The surface covered by this nanobody was a patchwork of helices, loops and short stretches of strand, where small hydrophobic side chains lay among acidic and basic ones. It belonged to a pyridoxamine 5'-phosphate oxidase family protein from Streptomyces. All the structures and binding effects that follow were computed, and none was measured.

The target sequence was: MLTNDGFRSLDRPECLRLLAEVPVGRVVYTRQALPAVLPVNFALDPDSSVLLRTSAGSDLVRAVDGVVVAFEADAFDARSRSGWSVVVTGQARVVTDPAEHERLLRTGPHSWMPIRDDVFIRIESAMVTGRELVDLRTTAG

The starting nanobody was: QVQLQESGGGLVQAGGSLRLSCAASGNIHSINWMGWYRQAPGKEREFVAAILGGDFTKYADSVKGRFTISRDNAKNTVYLQMNSLKPEDTAVYYCASLSRKYWGQGTQVTVSS

Predicted complex (target, then binder):
């Protein structure tokens, strides 16, 4: 069923499945009372948390630990005018458990950029919303 | 090839204070994650406090307001000031750099009633 703006609403299982298909998303957070958007590599944990990898000296750690943030990923094809977007909203926390940190060093997310002092940030998938733009040539109206 | 050496543990009465030190040595380049963990008998090792980057600090809920982590970059030393100690703070305290996978040998803190 299309929404008011021509997008189909996606349920949680489909959103989580789509997130697994792309390697990059954007974390949306507040820095110095202003909105900030940072493209990041990510992975989806089996418990549906979004996992980020950054460095201990990163401003991201300071800005998001213990704070509700948004994470967005999408894929669109301009030629077919189709695609999807997913937003995860939840509390971000620095991973401090030693066993979890060690596991994440092995399993990823793996950064496309070198990182020296690895820190993992977990974003709980407390609210997951998604929308799909279908090829309009096959859609009524 | 980084070695972490804890010191400052001991026996203290409830309500007292201790200051733990963690000196880092060896092949030290800038280490931007240093932390303290503790393990009481029969329990799993738990997070206590960490200092990341220059001055960002994080604490376990059980120690907030009582413990303060700090860092002396010139000495490559991290401190844990422990105030208002309780018997439940009794544990072996470990210094660690999780990002570099280094752990100290631990120092015993015992808080008596």
């Amino acid at each position: 069923m299309l929404t008011n703006d021509g997008f189909r609403s996606l349920d949680r299982p489909e959103c989580l499945r789509l997130l697994a298909e792309v390697p990059v998303g954007r974390v949306v957070y507040t820095r110095q009372a202003l909105p900030a958007v940072l493209p990041v590599n990510f992975a989806l944990d089996p418990d549906s948390s979004v996992l980020l990898r950054t460095s201990a000296g990163s401003d991201l750690v300071r800005a998001v630990d213990g704070v509700v943030v948004a994470f967005e990923a999408d894929a669109f094809d301009a030629r077919s005018r189709s695609g999807w977007s997913v937003v995860v909203t939840g509390q971000a926390r620095v991973v401090t458990d030693p066993a979890e940190h060690e596991r994440l060093l092995r399993t990823g997310p793996h950064s496309w950029m070198p990182i020296r002092d690895d820190v993992f940030i977990r974003i709980e998938s407390a609210m997951v919303t998604g929308r799909e733009l279908v090829d309009l040539r096959t859609t009524a109206g | 090839q980084v070695q972490l050496q804890e010191s400052g543990g001991g026996l203290v009465q409830a309500g007292g204070s201790l200051r733990l030190s963690c000196a880092a040595s060896g092949n030290i380049h800038s280490i931007n994650w240093m932390g303290w963990y503790r393990q009481a008998p029969g329990k799993e090792r738990e997070f206590v406090a960490a200092i990341l980057g220059g001055d960002f600090t994080k604490y376990a809920d059980s120690v907030k307001g009582r413990f303060t982590i700090s860092r002396d970059n010139a000495k490559n030393t991290v401190y844990l000031q422990m105030n208002s100690l309780k018997p439940e703070d009794t544990a072996v305290y470990y210094c660690a750099s999780l990002s570099r996978k280094y752990w100290g040998q631990g120092t015993q803190v015992t808080v008596s009633s």

Residues are numbered sequentially along each chain, not by an antibody numbering scheme. Every mutation was made in the binder, and each trial was built on and compared with the running best.

## Trial 1: W33F

We began in CDR1 with W33F. The tryptophan had rested against the target's V94 and V119. The mutation was predicted to stabilize the complex, and it became part of the running best. The phenylalanine only grazed the target's A56, so added contact did not explain the gain. Perhaps a smaller ring let the neighboring loops settle more comfortably.

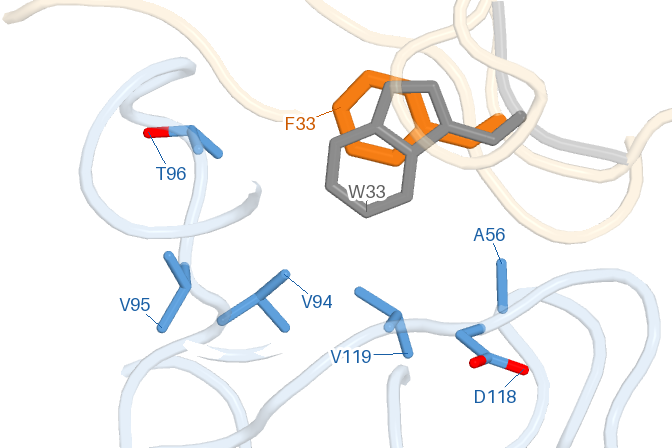
W33F near the target's A56, V94 and V119, with the old side chain in gray, the new one in orange and target residues in blue. Each close-up shows one of several predicted models, with close polar atoms joined by dashes; a bond that most other predictions lack is treated as absent in the text.

## Trial 2: F56R, K58N and L98P

Next came F56R and K58N in CDR2, with L98P in CDR3. The binder's F56 had lain against the target's V61, R62 and D65, while K58 had touched T96 and formed a salt bridge with D65. The binder's L98 had contacted the target's T96, P98 and H101.

The combination was far inferior by the score and was dropped. No reliable binding pose emerged. A lost ring, a lost charge pair or a proline constraining the backbone could each have been responsible.

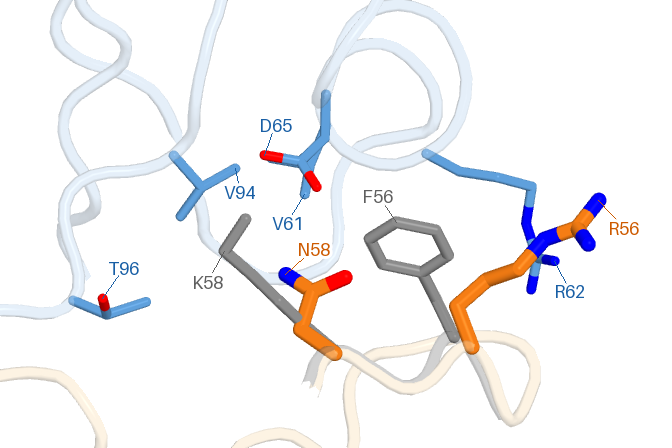
F56R and K58N, overlaid on the earlier pose beside the target's V61, R62, D65 and T96.

## Trial 3: H29E

H29E placed an acid in CDR1, where the histidine had made no lasting contact with the target. It was predicted to destabilize the complex and was not kept. The glutamate found no steady partner either, although the binder's S99 picked up contact with the target's D118. The contacts left this result unexplained.

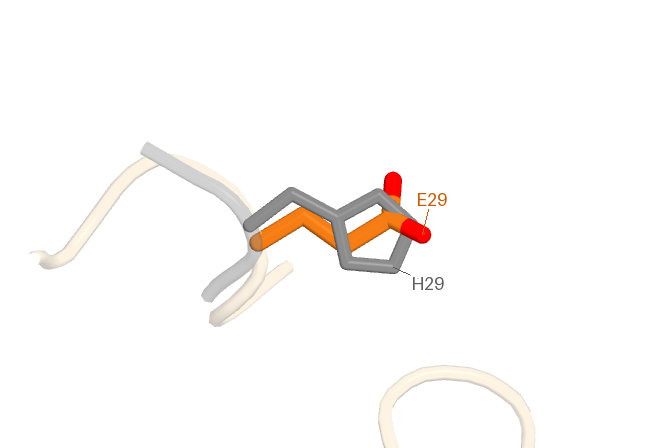
H29E, with no target residue near enough to be drawn.

## Trial 4: S99D

In CDR3, S99D replaced a serine that sat against the target's D117 and hydrogen-bonded to it. By the score, the variant was far inferior, and the serine stayed. The model could not place this binder with confidence. The mutation probably hurt by removing a hydrogen-bond donor, and perhaps also by bringing an acid toward the target's D117 and D118.

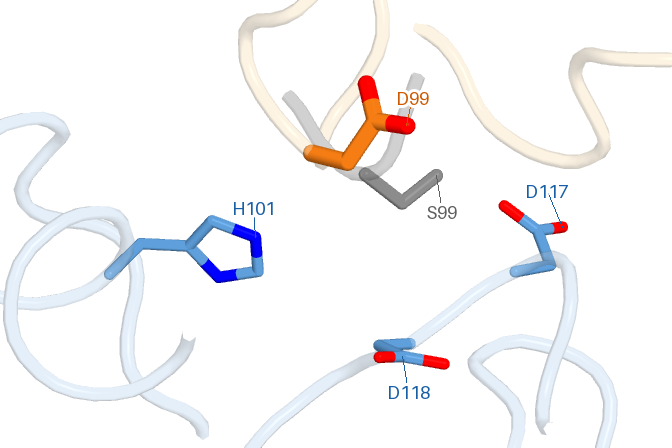
S99D, overlaid on the earlier pose near the target's H101, D117 and D118.

## Trial 5: S30A, L52P and K101Y

This trial changed all three CDRs, through S30A, L52P and K101Y. The binder's S30 had just brushed the target's D117, and L52 had lightly touched A56, V61 and V94. The binder's K101 had formed a salt bridge with the target's E102.

Together they were predicted to destabilize the complex greatly, and none was kept. No dependable pose was found. Proline may have distorted CDR2, and tyrosine could not preserve the charge pair, but the effects could not be separated.

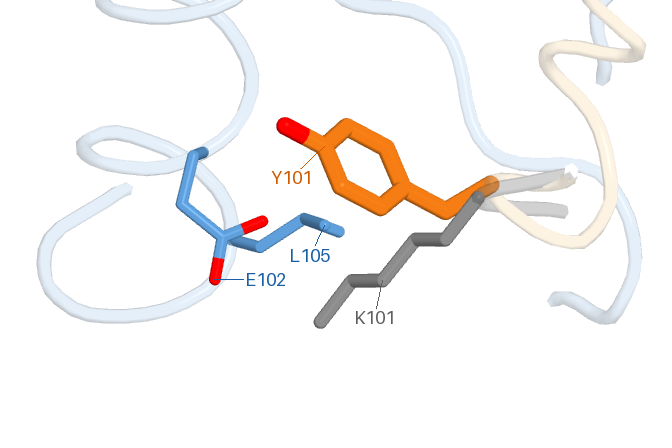
K101Y, overlaid on the earlier pose beside the target's E102 and L105.

## Trial 6: S99A

S99A removed only the hydroxyl from the binder serine that hydrogen-bonded to the target's D117. The prediction was a strongly destabilized complex, so the running best stood. Again there was no trustworthy pose. Since alanine added neither charge nor bulk, the simplest inference from both replacements was that the small hydroxyl itself suited this acidic spot.

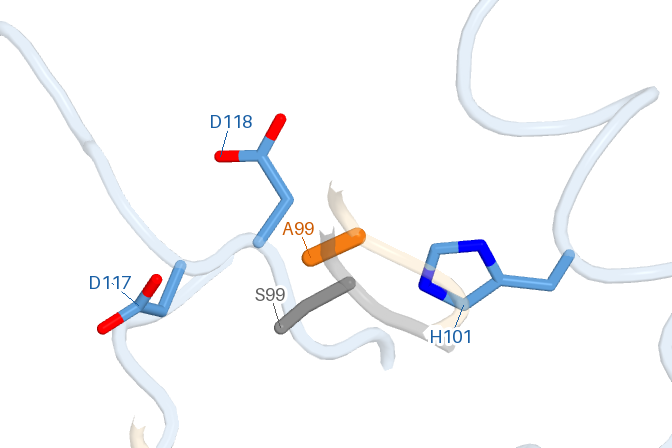
S99A near the target's H101, D117 and D118.

## Trial 7: R100H

Next door, R100H replaced a binder arginine that formed a salt bridge with the target's D117. The variant was inferior by the score and was set aside. Histidine still touched D117 and hydrogen-bonded to it, and the binder's S99 gained contact with the target's D118. This shorter side chain may have fitted less well, though the contacts did not settle the cause.

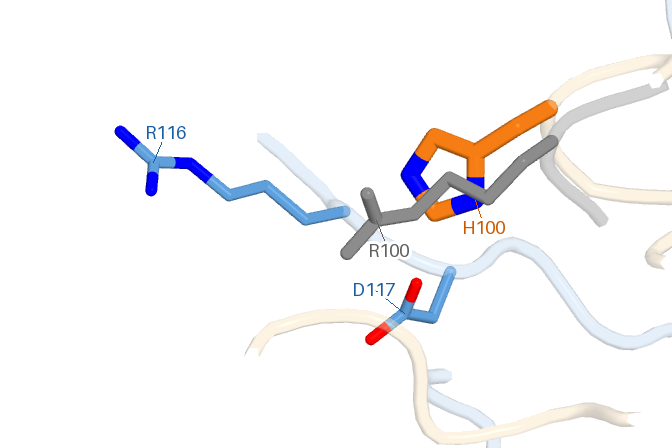
R100H beside the target's R116 and D117.

## Trial 8: N32H, R100Y and K101H

Here N32H in CDR1 joined R100Y and K101H in CDR3. The asparagine had touched the target's A56, G57 and D117, with backbone and side-chain hydrogen bonds to D117. The binder's R100 and K101 had formed salt bridges with the target's D117 and E102, respectively.

A large destabilization of the complex was predicted, and the set was discarded. The binder had no convincing pose. Disturbing so many polar partners at once may have been too much, but no single mutation could be blamed.

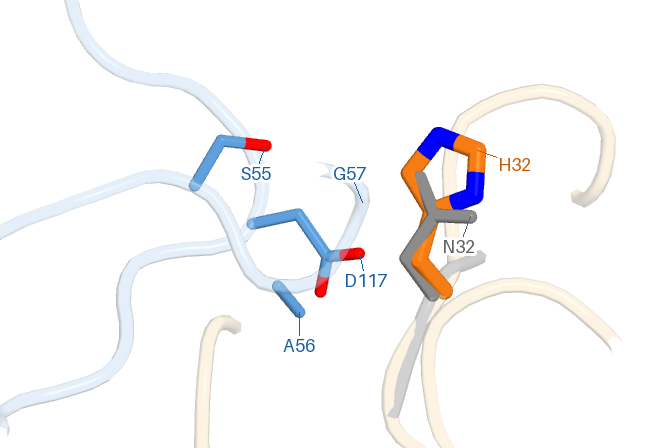
N32H near the target's S55, A56, G57 and D117.

## Trial 9: L52I, F56Y and K101R

We then came to L52I, F56Y and K101R. The binder's L52 had only skimmed the target's A56, V61 and V94, whereas F56 had packed against V61, R62 and D65. The binder's K101 had paired with the target's E102.

This variant was superior by the score, and all three mutations entered the running best. Isoleucine sat firmly against the target's A56 and V61. Tyrosine kept the ring's contacts and added a hydrogen bond to the target's D65. Arginine retained the salt bridge while lying against the target's E102 and L105.

Elsewhere, the binder's G53 made a backbone-to-backbone hydrogen bond with the target's A56, and S99 reached D118. The binder's N32 lost its G57 contact and its side-chain bond to D117, and Y37 lost a bond to the backbone of the target's T96. Closer packing with the same basic chemistry plausibly outweighed those losses, although the credit belonged to the three mutations jointly.

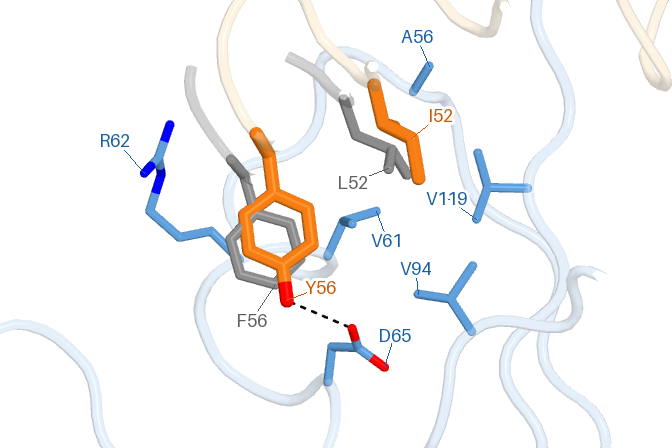
F56Y and L52I beside the target's A56, V61, R62 and D65.

## Trial 10: H29E

H29E returned on the updated binder, whose histidine still had no steady contact with the target. This time the score was essentially unchanged, and the histidine was retained. Glutamate likewise stayed out of contact. The earlier penalty may have depended on the rest of the design, but in neither setting did the acid help.

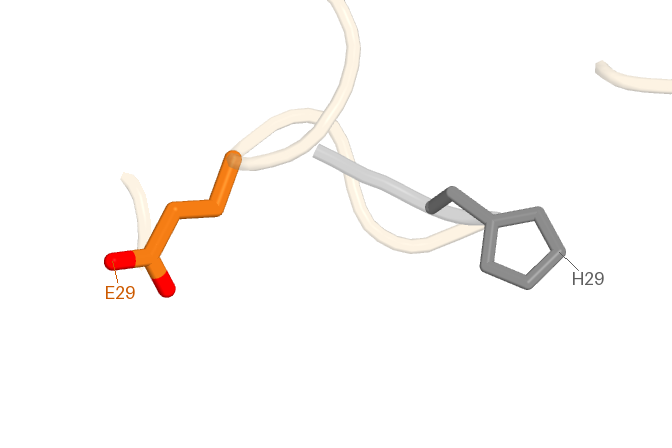
H29E, with the old binder overlaid on the new pose and no target residue within drawing range.

## Trial 11: R100Y

R100Y was now tried alone. The arginine had formed a salt bridge with the target's D117 while also lying against the like-charged R116. The predicted stability of the complex hardly moved, and arginine stayed in the running best.

Tyrosine packed against the target's D117 and hydrogen-bonded to it. The binder's N32 regained a hydrogen bond to D117 but lost packing there, and S99 lost its bond to that residue. Relief from repulsion may have offset the missing salt bridge. Positive charge thus seemed dispensable here, although histidine had fared less well on the earlier binder.

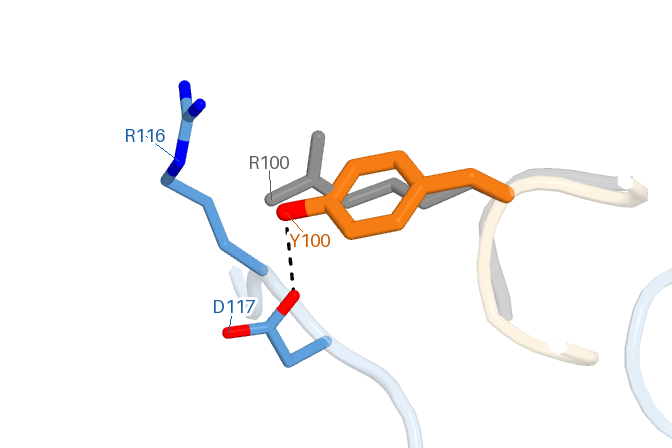
R100Y beside the target's R116 and D117.

## Trial 12: Y56E

Y56E replaced the CDR2 tyrosine that covered the target's V61, R62 and D65 and hydrogen-bonded to D65. The mutation was predicted to destabilize the complex severely and was rejected. No reliable pose remained. Glutamate might have paired with the target's R62, but it probably sacrificed the ring's broad packing while bringing negative charge close to D65.

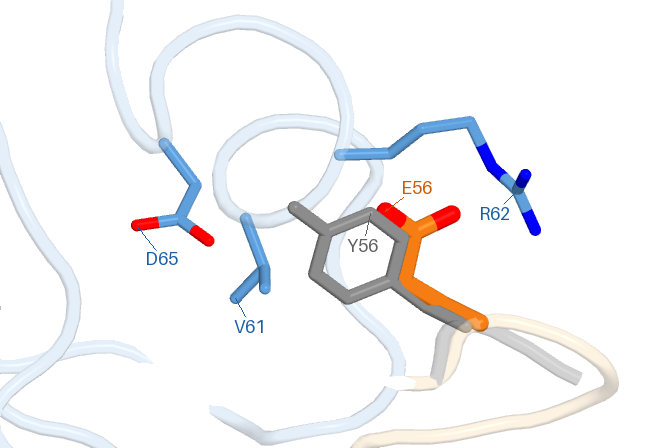
Y56E, overlaid on the earlier pose near the target's V61, R62 and D65.

## Trial 13: Y56D

Y56D put a shorter acid in place of the same tyrosine, with its contacts to the target's V61, R62 and D65. It proved far inferior by the score, leaving the tyrosine in place. The model again failed to settle on a pose. The agreement between the two acids suggested that this patch preferred a flat ring to a carboxylate at either length.

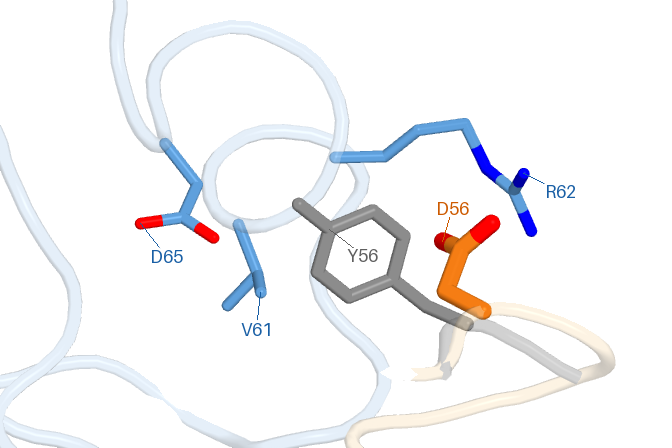
Y56D, overlaid on the earlier pose near the target's V61, R62 and D65.

## Trial 14: I52L, K58H and R101P

This trial combined I52L, K58H and R101P. The binder's I52 had rested on the target's A56 and V61. Its K58 had touched the target's D65 and T96, and its R101 had touched E102 and L105, each forming a salt bridge with the acid.

The complex was predicted to be greatly destabilized, and the running best was unchanged. The pose was too uncertain to interpret. Losing both charge pairs was a plausible cause, though the proline or the leucine could also have contributed.

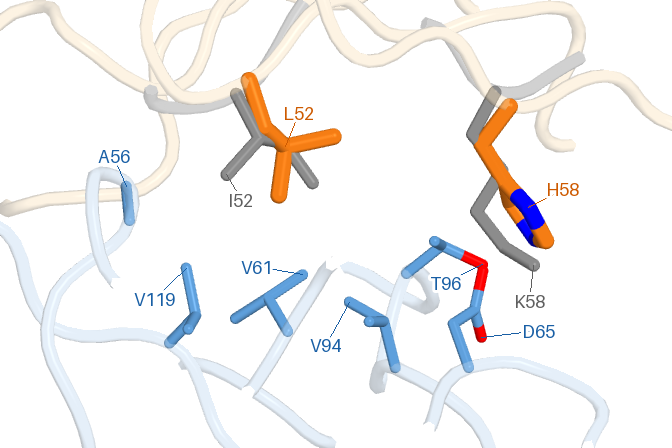
K58H and I52L near the target's A56, V61, D65 and T96.

## Trial 15: L98Y

L98Y enlarged the CDR3 leucine that nestled against the target's P98 and H101. The score marked this variant as far inferior, and leucine was kept.

Tyrosine contacted the target's R116 instead. The binder's Y37 regained its bond to the backbone of the target's T96, and R100 no longer had the like charge of R116 close by. However, the binder's N32 lost packing against the target's D117, and S99 lost its hydrogen bond there. The ring was probably too large for the leucine's place and unsettled its neighbors.

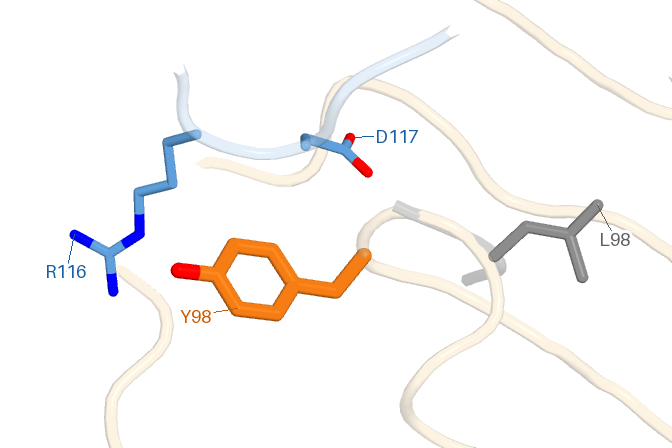
L98Y near the target's R116 and D117, with the old binder overlaid on the new pose.

## Trial 16: I52L, G53L and Y56F

Within CDR2, I52L and Y56F restored the starting residues, while G53L added a side chain. The binder's I52 had packed against the target's A56 and V61, and G53 had bonded to A56 backbone to backbone. The binder's Y56 had covered the target's V61, R62 and D65, hydrogen-bonding to D65.

These mutations were predicted to destabilize the complex sharply and were not carried forward. The binder's L52 merely grazed the target's V61, L53 touched G57 without the backbone bond to A56, and F56 kept only its packing against R62 and D65. Gains by the binder's N32 at the target's G57, and by Y37 and L98 at T96, did not compensate. CDR2 had probably lost its close fit, though no one mutation was isolated.

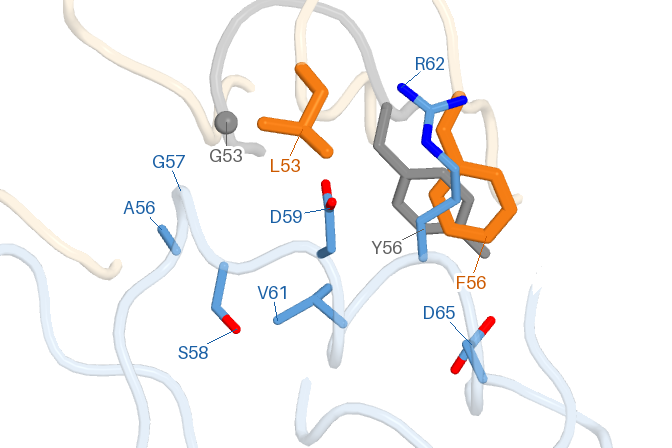
Y56F and G53L near the target's A56, G57, V61, R62 and D65.

## Trial 17: F33S

F33S removed the CDR1 ring, which by now lay against the target's V119. The result was far inferior by the score, so phenylalanine remained. The serine's backbone hydrogen-bonded to the target's D117, but the binder's G53 lost its bond to A56, and L98 came away from the target's P98 and H101. Position 33 seemed to need enough bulk to support the other loops, though less than tryptophan supplied.

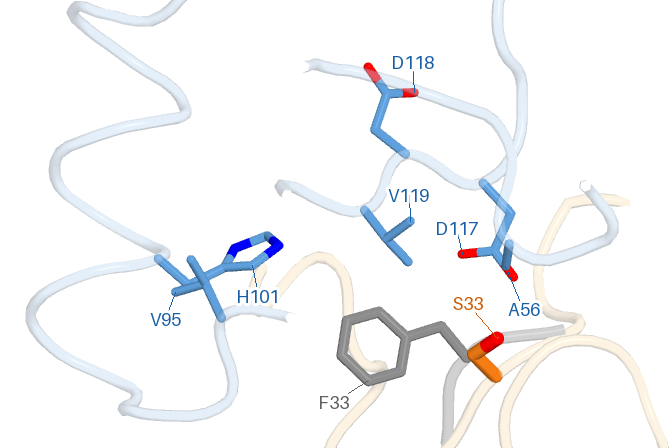
F33S near the target's A56, D117 and V119.

## Trial 18: K58N

K58N, on its own, replaced the binder lysine that lay against the target's D65 and T96 and formed a salt bridge with D65. It was predicted to destabilize the complex heavily and was not adopted. No confident placement was obtained. Asparagine presumably lacked both the reach and the charge, a loss that might have been enough to account for trial 2.

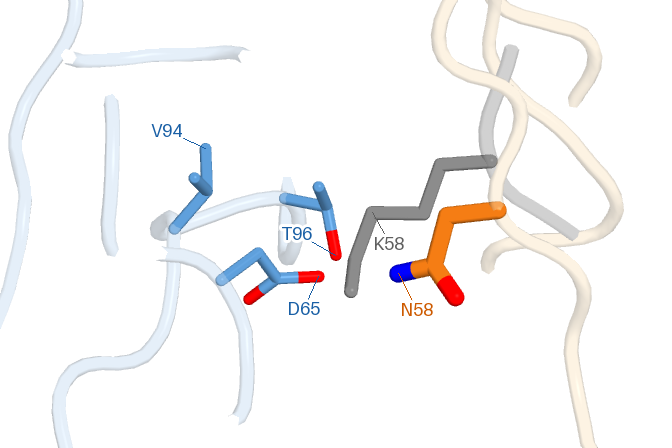
K58N near the target's D65, V94 and T96.

## What the predictions favored

The best design overall came from trial 9 and carried W33F, L52I, F56Y and K101R. It was far superior to the start by the score, although its predicted interface was only moderately confident.

Its sequence was: QVQLQESGGGLVQAGGSLRLSCAASGNIHSINFMGWYRQAPGKEREFVAAIIGGDYTKYADSVKGRFTISRDNAKNTVYLQMNSLKPEDTAVYYCASLSRRYWGQGTQVTVSS

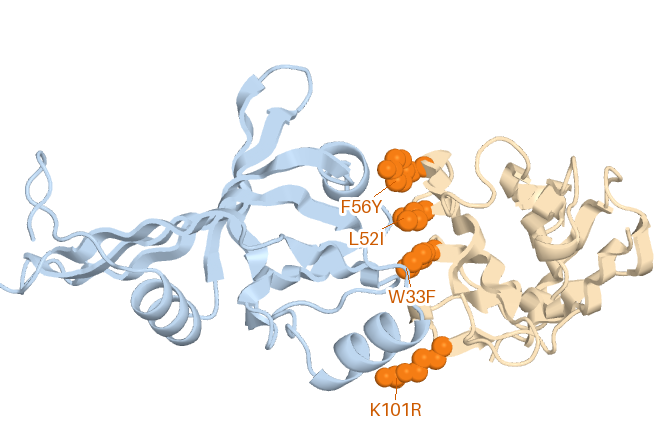
The whole final complex, with the target in pale blue, the binder in pale orange and the side chains changed from the start as orange spheres.

The predictions favored well-fitted hydrophobic side chains: phenylalanine at binder position 33 against the target's V119, and leucine at binder position 98 against the target's P98 and H101. Framework residues Y37, F47 and W103 covered the target's T96 and P98, but were never varied.

In CDR2, the preferred combination placed I52 against the target's A56 and V61, G53 beside the backbone of A56, and Y56 across V61, R62 and D65. The binder's D55, also untested, paired with the target's R62.

The target's acids were best met by donors and long basic side chains: the binder's K58 for D65, R101 for E102, and S99 with N32 for D117. Binder position 100 accepted arginine or tyrosine about equally.

The predictions argued against acids at binder positions 56 and 99, alanine at 99, serine at 33, asparagine at 58 and tyrosine at 98. Histidine at 100 cost less, and glutamate at 29 offered nothing. Prolines in the binding loops appeared only in poorly scoring combinations, so they remained suspect without having been tested alone.